Stepwise substitutions in a nanobody designed against a Streptomyces McjB domain protein

The target is a Streptomyces protein containing a microcin J25-processing protein McjB C-terminal domain, and the sequence used may be only one domain of it. The site is a largely nonpolar surface formed by helices, strands and adjoining loops.

Target sequence: MAGPAPLLTGARLTFRERCAARAAVAVARVLTALPPHRLCRLLERIRRGARSATAPEALRARHAVVTVSPHCAGDGCLPRSLATALLCRARGHWPQWCTGVRTAPFRTHAWVAVDGRPVGEPSDTAFYHRVLSVP

Starting nanobody (VHH, 119 residues): QLQLVESGGGLVQPGGSLRLSCEASGFILEYVVVYWYRQAPGKQRELVAFIVGKGDTNYADSVKGRFTISRDNAKNTVYLQMNSLRPEDTAIYYCVTVDVLSPEGELYWGKGTPVTVSS

Computed backbone of the complex, before any changes:
């Protein structure tokens, strides 16, 4: 029975996958310095030509990012979301990149989504009001 | 550099109307969330309304149906239309924004514009 047990231990990234994820994280860190309008316009240009990611594709990219970056695995939602989208782009597709806010308590968050549904995020992510989205 | 400037406050009789404006420099308001807060003397600041992203709006229960928040992207300005004003609406009104890319979610406050509703 095809339990993809080796795939379920997906902590084993190939050397190539680790390098790609690390590069995506490095680029994402630089992008976090941009003001919101410039970041959105740049991501729109980067996205150009890509097909929509599937949820498994976005989740695999997210997993690679959190595997190589403790910051992205923890509190670093903005670089995690950016690196995930960039890694998807390098693979020929694009998830929806999103940021949002909630008011009680006040919080900001960043994530990727497919068909409007956050990928790899806690269910309370649905309570955030989206502020930025590409697409 | 980064500034929010409120205007449009003043003295008005109960039942009257005012329109507050919040003009920004250093922010493009279409790409941030904009809140209106108010603070009456001796009271805590309270959220009145906010507008996000593509124009989604939210209001405190105490002002629903009387106040309307809107945004003019060409003028980089957010408005609060206040109708059917009551004495309990007397407060200093603040325009507030947050950079959603900031991990701390730091709020940026305007200087405030006073509104007095009194006979």
């Amino acid at each position: 029975m095809a339990g993809p047990a080796p795939l379920l231990t997906g902590a084993r990234l190939t050397f190539r996958e680790r390098c790609a994820a690390r590069a995506a994280v490095a680029v994402a860190r630089v992008l976090t310095a941009l003001p919101p309008h410039r970041l959105c316009r740049l991501l729109e240009r980067i996205r150009r030509g890509a097909r929509s990611a599937t949820a498994p594709e976005a989740l695999r990219a997210r997993h690679a990012v959190v595997t190589v970056s403790p910051h992205c695995a923890g509190d670093g939602c903005l670089p995690r979301s950016l690196a995930t989208a960039l890694l998807c782009r390098a693979r020929g597709h694009w998830p929806q990149w999103c940021t949002g806010v909630r008011t009680a308590p006040f919080r900001t968050h960043a994530w990727v989504a497919v068909d409007g549904r956050p990928v790899g995020e806690p269910s309370d992510t649905a309570f955030y009001h989206r502020v930025l989205s590409v697409p | 550099q980064l500034q929010l400037v409120e205007s449009g406050g003043g003295l008005v009789q109960p039942g009257g109307s005012l329109r507050l404006s919040c003009e920004a420099s250093g922010f493009i308001l279409e790409y941030v969330v904009v809140y209106w807060y108010r603070q009456a003397p001796g009271k805590q600041r309270e959220l009145v309304a906010f507008i996000v992203g593509k124009g989604d709006t939210n209001y405190a229960d105490s002002v629903k149906g009387r106040f309307t928040i809107s945004r003019d992207n060409a003028k980089n300005t957010v408005y609060l239309q206040m109708n059917s004003l009551r004495p309990e609406d007397t407060a200093i009104y603040y325009c507030v924004t947050v950079d959603v890319l900031s991990p701390e979610g730091e709020l940026y406050w305007g200087k405030g514009t006073p509104v007095t509703v009194s006979s």

All structures are computed, and every change in binding described here is a prediction rather than a measurement. Residues are numbered sequentially along each chain, not by an antibody scheme.

At the start, the binder's CDR1 places Ile28 and Tyr31 against the target helix around His37, Val33 against Val101 and Tyr35 against Phe106. In CDR2, Phe50 meets target Thr103 and His129, and Val52 meets target Val131. In CDR3, Val100 and Leu101 occupy a hydrophobic patch, while Val98 and Leu107 contact target Phe106. Each step makes substitutions in the best design so far and is compared with it.

Step 1. The pair p.Val52Leu/p.Ser102Leu is predicted to weaken binding. In CDR2, the longer Leu52 rests on target His129 instead of Val131, which binder Val33 now contacts. In CDR3, Leu102 only grazes target Thr108, as serine did, so it may add hydrophobic surface without burying it.

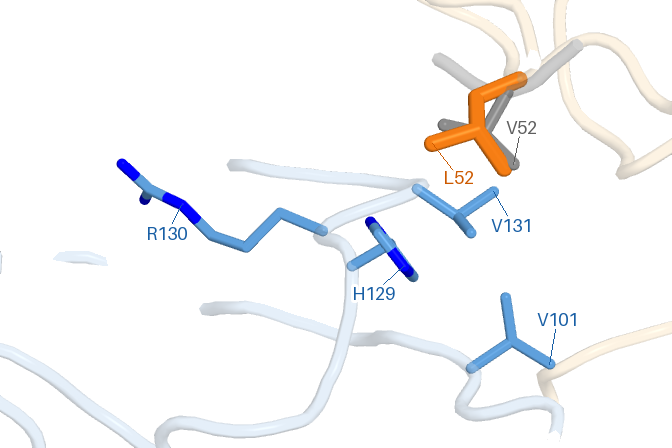
Close-up of p.Val52Leu with target Val101, His129, Arg130 and Val131, showing the old side chain in gray, the new one in orange and target residues in blue. The close-ups each come from a single predicted structure, whose polar contacts are dashed; some don't hold up in repeat predictions, and the text doesn't count them.

Step 2. Predicted affinity decreases with p.Gly53Ser/p.Asn58His, both in CDR2. Gly53 only brushed target Arg130 and Val131, whereas serine packs against Val131 and hydrogen-bonds to its backbone. Binder position 58 stays marginal to target His129. Binder Leu101 loses target Leu132, which may offset the new bond.

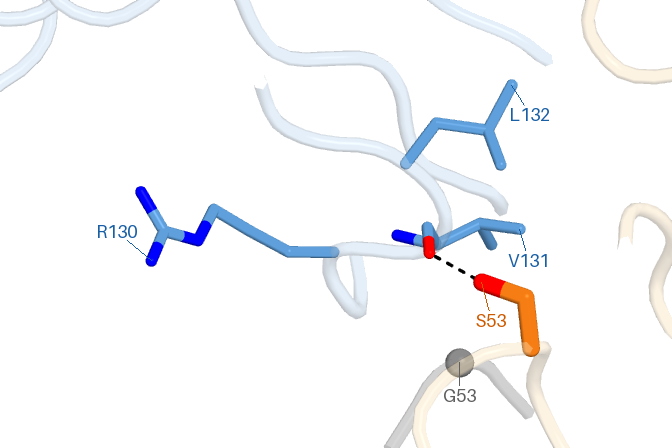
Binder p.Gly53Ser beside target Arg130, Val131 and Leu132.

Step 3. In CDR3, p.Asp99Asn/p.Leu107Arg is predicted to be beneficial. Asn99 settles against target Pro36, which aspartate scarcely reached, and Arg107 keeps leucine's contact with target Phe106. Binder Val33 gains target Val131, while binder Tyr35 leaves Phe106. A neutral amide may suit proline better than a charge does, and arginine can interact well with aromatic rings, but neither effect is isolated. Both substitutions are carried forward.

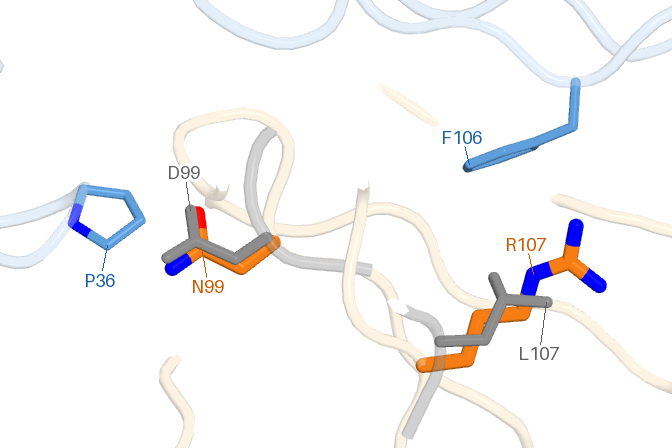
Binder p.Asp99Asn/p.Leu107Arg with target Pro36 and Phe106.

Step 4. The combination p.Gly53Tyr/p.Val100Asp is expected to reduce affinity greatly. Val100 in CDR3 lay against target Thr99, Thr108, Val131 and Leu132, but aspartate merely skims target Thr32. The binder shifts, bringing Tyr53 onto target His37, Cys40 and Leu132. Binder Ile28 loses His37, and binder Tyr31 trades packing on Pro36 and Cys40 for a backbone hydrogen bond to His37. A charge in the hydrophobic patch and added bulk in CDR2 could each drive this rearrangement.

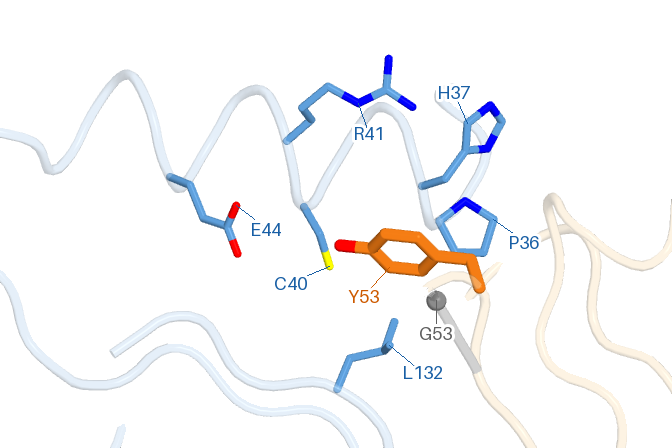
Binder p.Gly53Tyr near target His37, Cys40 and Leu132, with the old binder laid onto the new pose.

Step 5. The CDR3 pair p.Pro103Gln/p.Gly105Ile is computed to be unfavorable. Gln103 exchanges a glancing contact with target Thr108 for others around target Leu78. Ile105 packs against target Phe106 and Arg107, where glycine made little contact, but binder Asn99 loosens from target Pro36. Replacing both proline and glycine may disturb the loop's preferred shape.

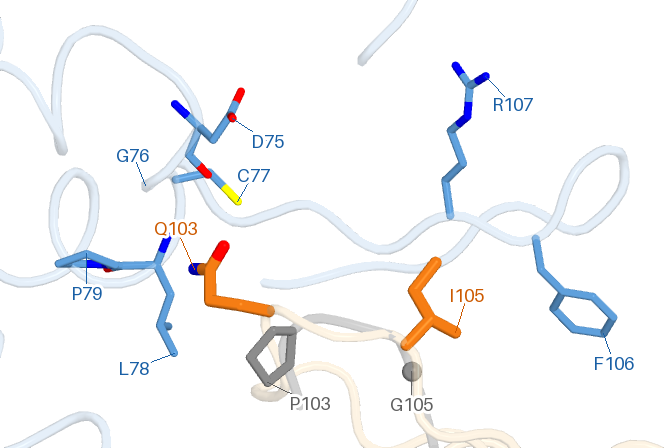
Binder p.Pro103Gln/p.Gly105Ile with target Asp75 to Pro79, Phe106 and Arg107.

Step 6. On its own, p.Gly53Asp is predicted to be deleterious. Aspartate sits more closely on target Val131 than glycine did, and binder Tyr35 and Leu47 gain target Phe106 and Thr103, respectively. The cost of drawing a carboxylate out of water beside valine may outweigh this packing.

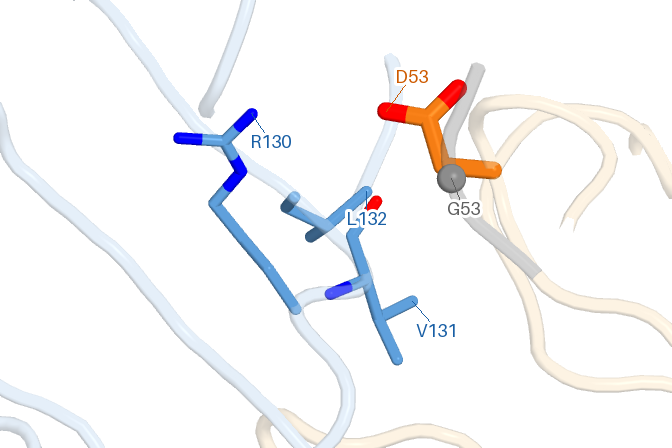
Binder p.Gly53Asp beside target Arg130, Val131 and Leu132.

Step 7. Predicted affinity increases with p.Val98Asn in CDR3. Asparagine retains valine's contact with target Phe106. The backbone of binder Ser102 now hydrogen-bonds to target Thr108, which binder Val100 releases, and framework Leu47 reaches target Thr103. The benefit may therefore be indirect, arising from how the loop sits. Asn98 is carried forward.

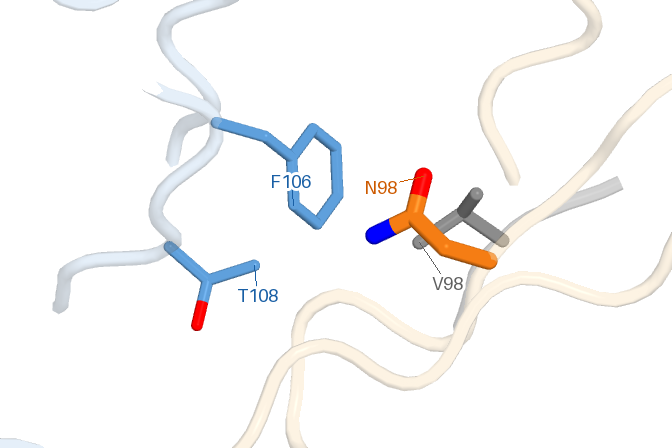
Binder p.Val98Asn with target Phe106 and Thr108.

Step 8. Together, p.Ile28Tyr/p.Lys54Gln are predicted to weaken binding. Tyr28 in CDR1 lies on target His37, as isoleucine did, and neither residue at CDR2 position 54 makes a lasting target contact. Binder Val100 regains target Thr108. These contacts do not explain the decline.

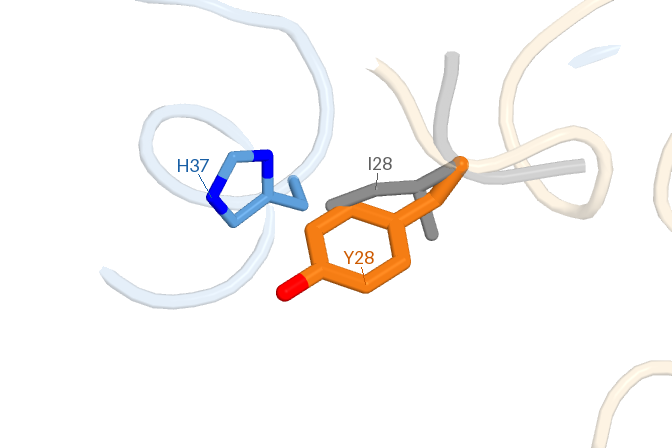
Binder p.Ile28Tyr beside target His37.

Step 9. Repeated in the design containing Asn98, p.Gly53Asp is computed to be strongly unfavorable. This time aspartate, like glycine, hardly reaches target Val131. An uncompensated charge or lost backbone freedom may be responsible, although the contacts leave the size of the penalty unexplained.

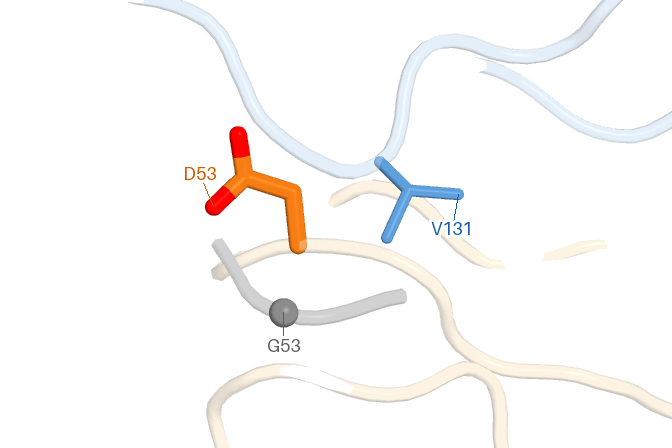
Binder p.Gly53Asp beside target Val131.

Step 10. With p.Val52Gln/p.Asn99Leu, predicted affinity decreases sharply. Previously, binder Val52 rested on target Val131 and binder Asn99 lightly touched target Pro36. The variant cannot be placed reliably on the target, so its contacts cannot be interpreted and neither substitution can be singled out.

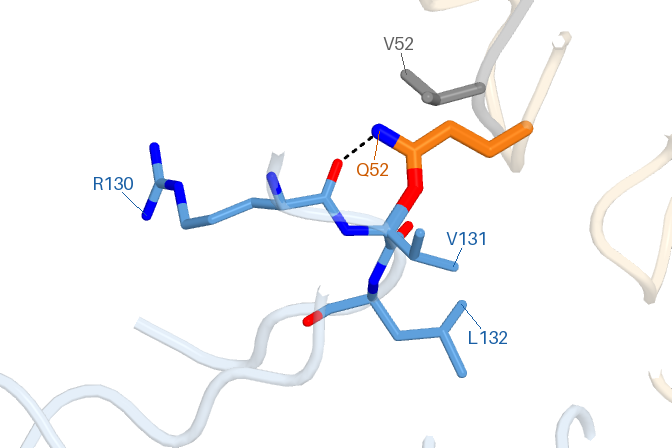
Binder p.Val52Gln with target Arg130, Val131 and Leu132.

Step 11. The pair p.Val33Met/p.Arg107Phe is predicted to be highly deleterious. Met33 in CDR1 keeps target Val131 and adds target Val101, while Phe107 in CDR3 stays on target Phe106. No lost contact accounts for the result. Methionine may crowd the target strands, or arginine may supply an interaction that phenylalanine cannot.

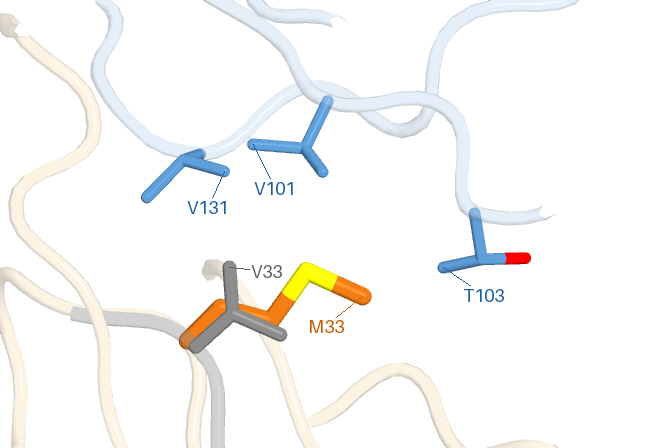
Binder p.Val33Met with target Val101, Thr103 and Val131.

Step 12. In CDR2, p.Val52Thr is predicted to be neutral. Threonine gives up valine's packing on target Val131 and only brushes target Arg130. That packing thus appears dispensable, at least when the side chain remains small and branched. The binder retains Val52.

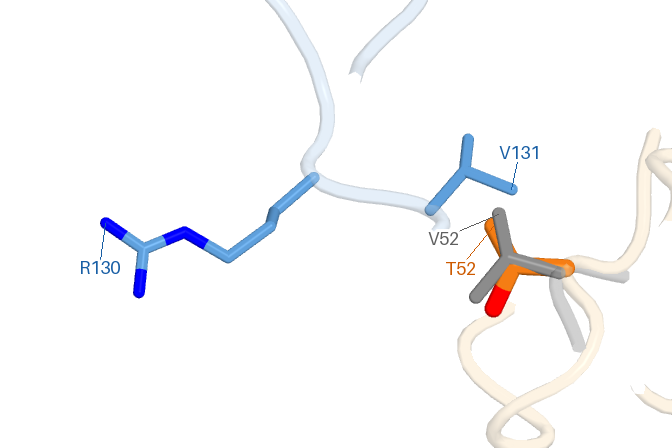
Binder p.Val52Thr beside target Arg130 and Val131.

Step 13. In CDR3, p.Val100Asn/p.Leu101Val is expected to reduce affinity substantially. Asn100 keeps target Val131 and hydrogen-bonds to target Thr99 and the backbone of target Gly100, but loses Leu132. The shortened binder residue 101 still meets target Pro36, Leu39 and Leu78, yet no longer reaches Trp97 or Leu132. The new hydrogen bonds apparently cannot replace the hydrophobic packing.

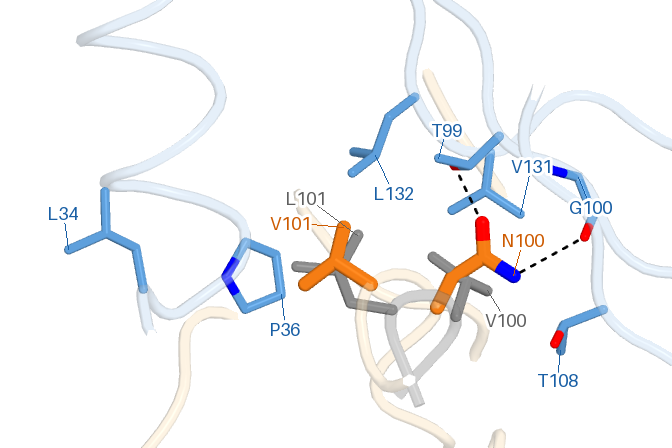
Binder p.Val100Asn/p.Leu101Val with target Pro36, Thr99, Gly100, Val131 and Leu132.

Step 14. The CDR1 pair p.Tyr31Phe/p.Val33Pro is predicted to strengthen binding. Phe31 preserves tyrosine's contacts with target Pro36, His37, Cys40 and Leu132. Pro33 keeps target Val131 and adds target Val101. Binder Val100 gains target Thr99, while binder Ser102 loses its hydrogen bond to target Thr108. Proline may offer compact packing and a stiffer backbone, and phenylalanine is easier to bury than tyrosine, but their contributions are not separated. Both are carried forward.

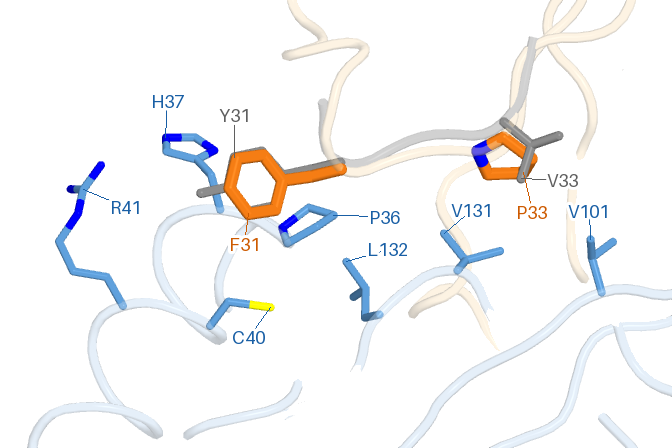
Binder p.Tyr31Phe/p.Val33Pro with target Pro36, His37, Cys40, Val101, Val131 and Leu132.

Step 15. The combination p.Gly53Val/p.Ser102Arg is computed to be unfavorable. Val53 turns a faint contact with target Val131 into packing, whereas Arg102, like serine, remains at the fringe of target Thr108. A branched residue may strain CDR2, although the added charge in CDR3 could also contribute.

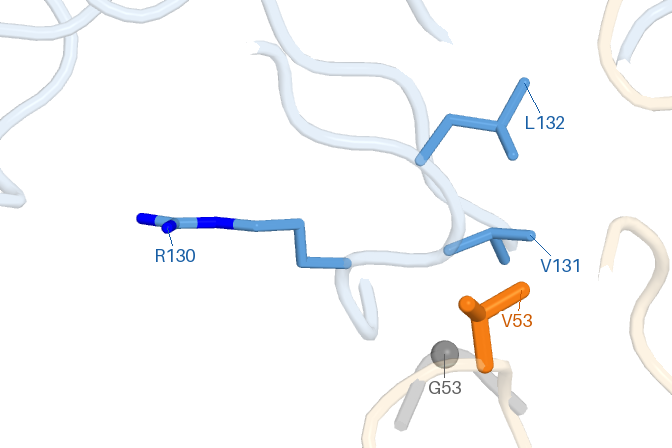
Binder p.Gly53Val beside target Arg130, Val131 and Leu132.

Step 16. Predicted affinity decreases with p.Gly53Ala. Alanine packs against target Val131, which glycine only grazed. Because even a methyl group is disfavored, this CDR2 position probably needs glycine's backbone freedom or minimal size more than extra contact.

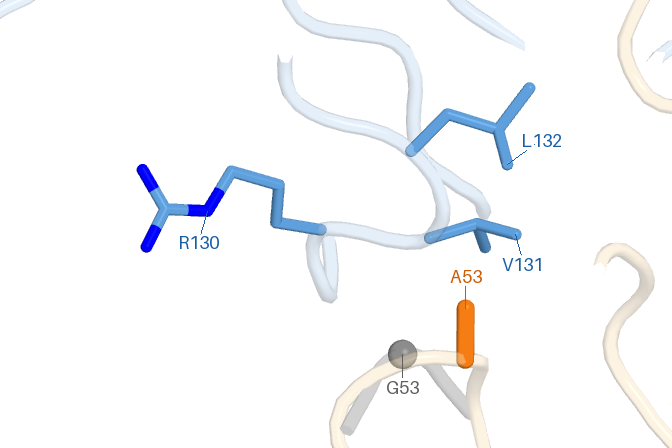
Binder p.Gly53Ala beside target Arg130, Val131 and Leu132.

Step 17. The pair p.Phe31Tyr/p.Gly105Ala leaves predicted affinity essentially unchanged. Either ring at binder position 31 covers target Pro36, His37, Cys40 and Leu132. Ala105 firms up glycine's light contacts with target Phe106 and Thr108, and binder Tyr35 regains Phe106. Both substitutions seem tolerated, unless opposing effects cancel, and neither is kept.

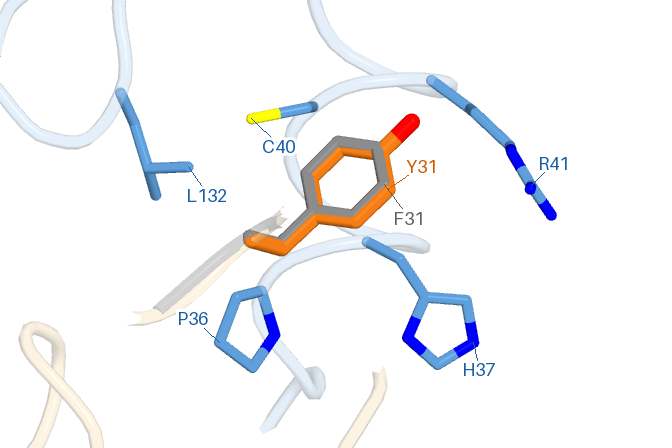
Binder p.Phe31Tyr with target Pro36, His37, Cys40, Arg41 and Leu132.

Step 18. The substitution p.Phe50Leu is predicted to be neutral. The smaller CDR2 side chain keeps target His129 but loses target Thr103. Binder Asn58 now rests on His129 as well, perhaps compensating. Phe50 stays in the binder.

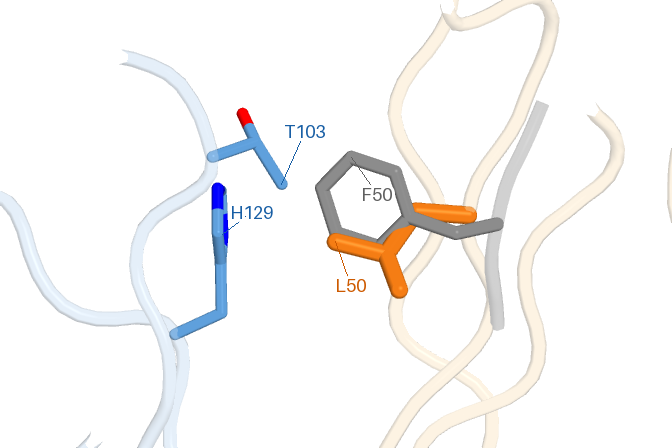
Binder p.Phe50Leu with target Thr103 and His129.

The best design overall comes from step 14 and carries p.Tyr31Phe/p.Val33Pro/p.Val98Asn/p.Asp99Asn/p.Leu107Arg. It is predicted to bind far better than the starting nanobody, and its interface is modelled with confidence.

Final sequence: QLQLVESGGGLVQPGGSLRLSCEASGFILEFVPVYWYRQAPGKQRELVAFIVGKGDTNYADSVKGRFTISRDNAKNTVYLQMNSLRPEDTAIYYCVTNNVLSPEGERYWGKGTPVTVSS

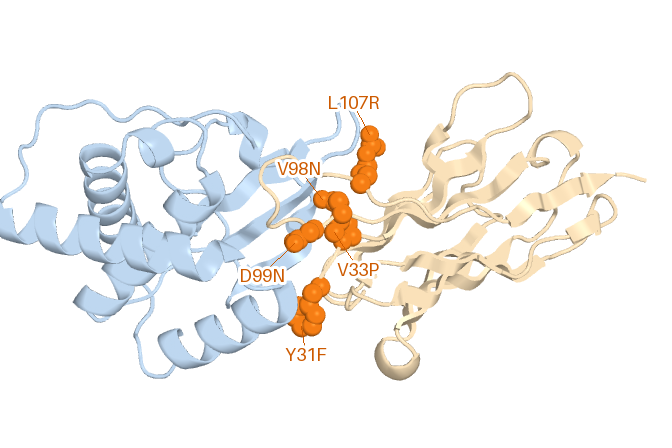
The whole final complex, with the target in pale blue, the binder in pale orange and side chains that differ from the start as orange spheres.

For this target, the predictions favor a hydrophobic center. Binder Val100 covers target Thr99, Val131 and Leu132, binder Leu101 reaches target Pro36, Leu39, Leu78 and Trp97, and an aromatic ring at binder position 31 lies against the helix bearing His37. A compact residue at binder position 33, here proline, appears to suit target Val101 and Val131.

Around this center, the predictions favor polar side chains that still pack: binder Asn98 and Arg107 on target Phe106, and binder Asn99 on target Pro36. Of the retained substitutions, only Asn98 is shown to help on its own. In CDR2, position 50 accepts phenylalanine or leucine and position 52 valine or threonine, while position 53 is best left as glycine.

The predictions disfavor every tested design with a side chain at binder position 53, as well as those that make position 100 polar or shorten Leu101, although the latter changes were tested only in pairs. Added contacts or hydrogen bonds do not in themselves ensure higher predicted affinity, particularly when they come at the expense of the central hydrophobic packing.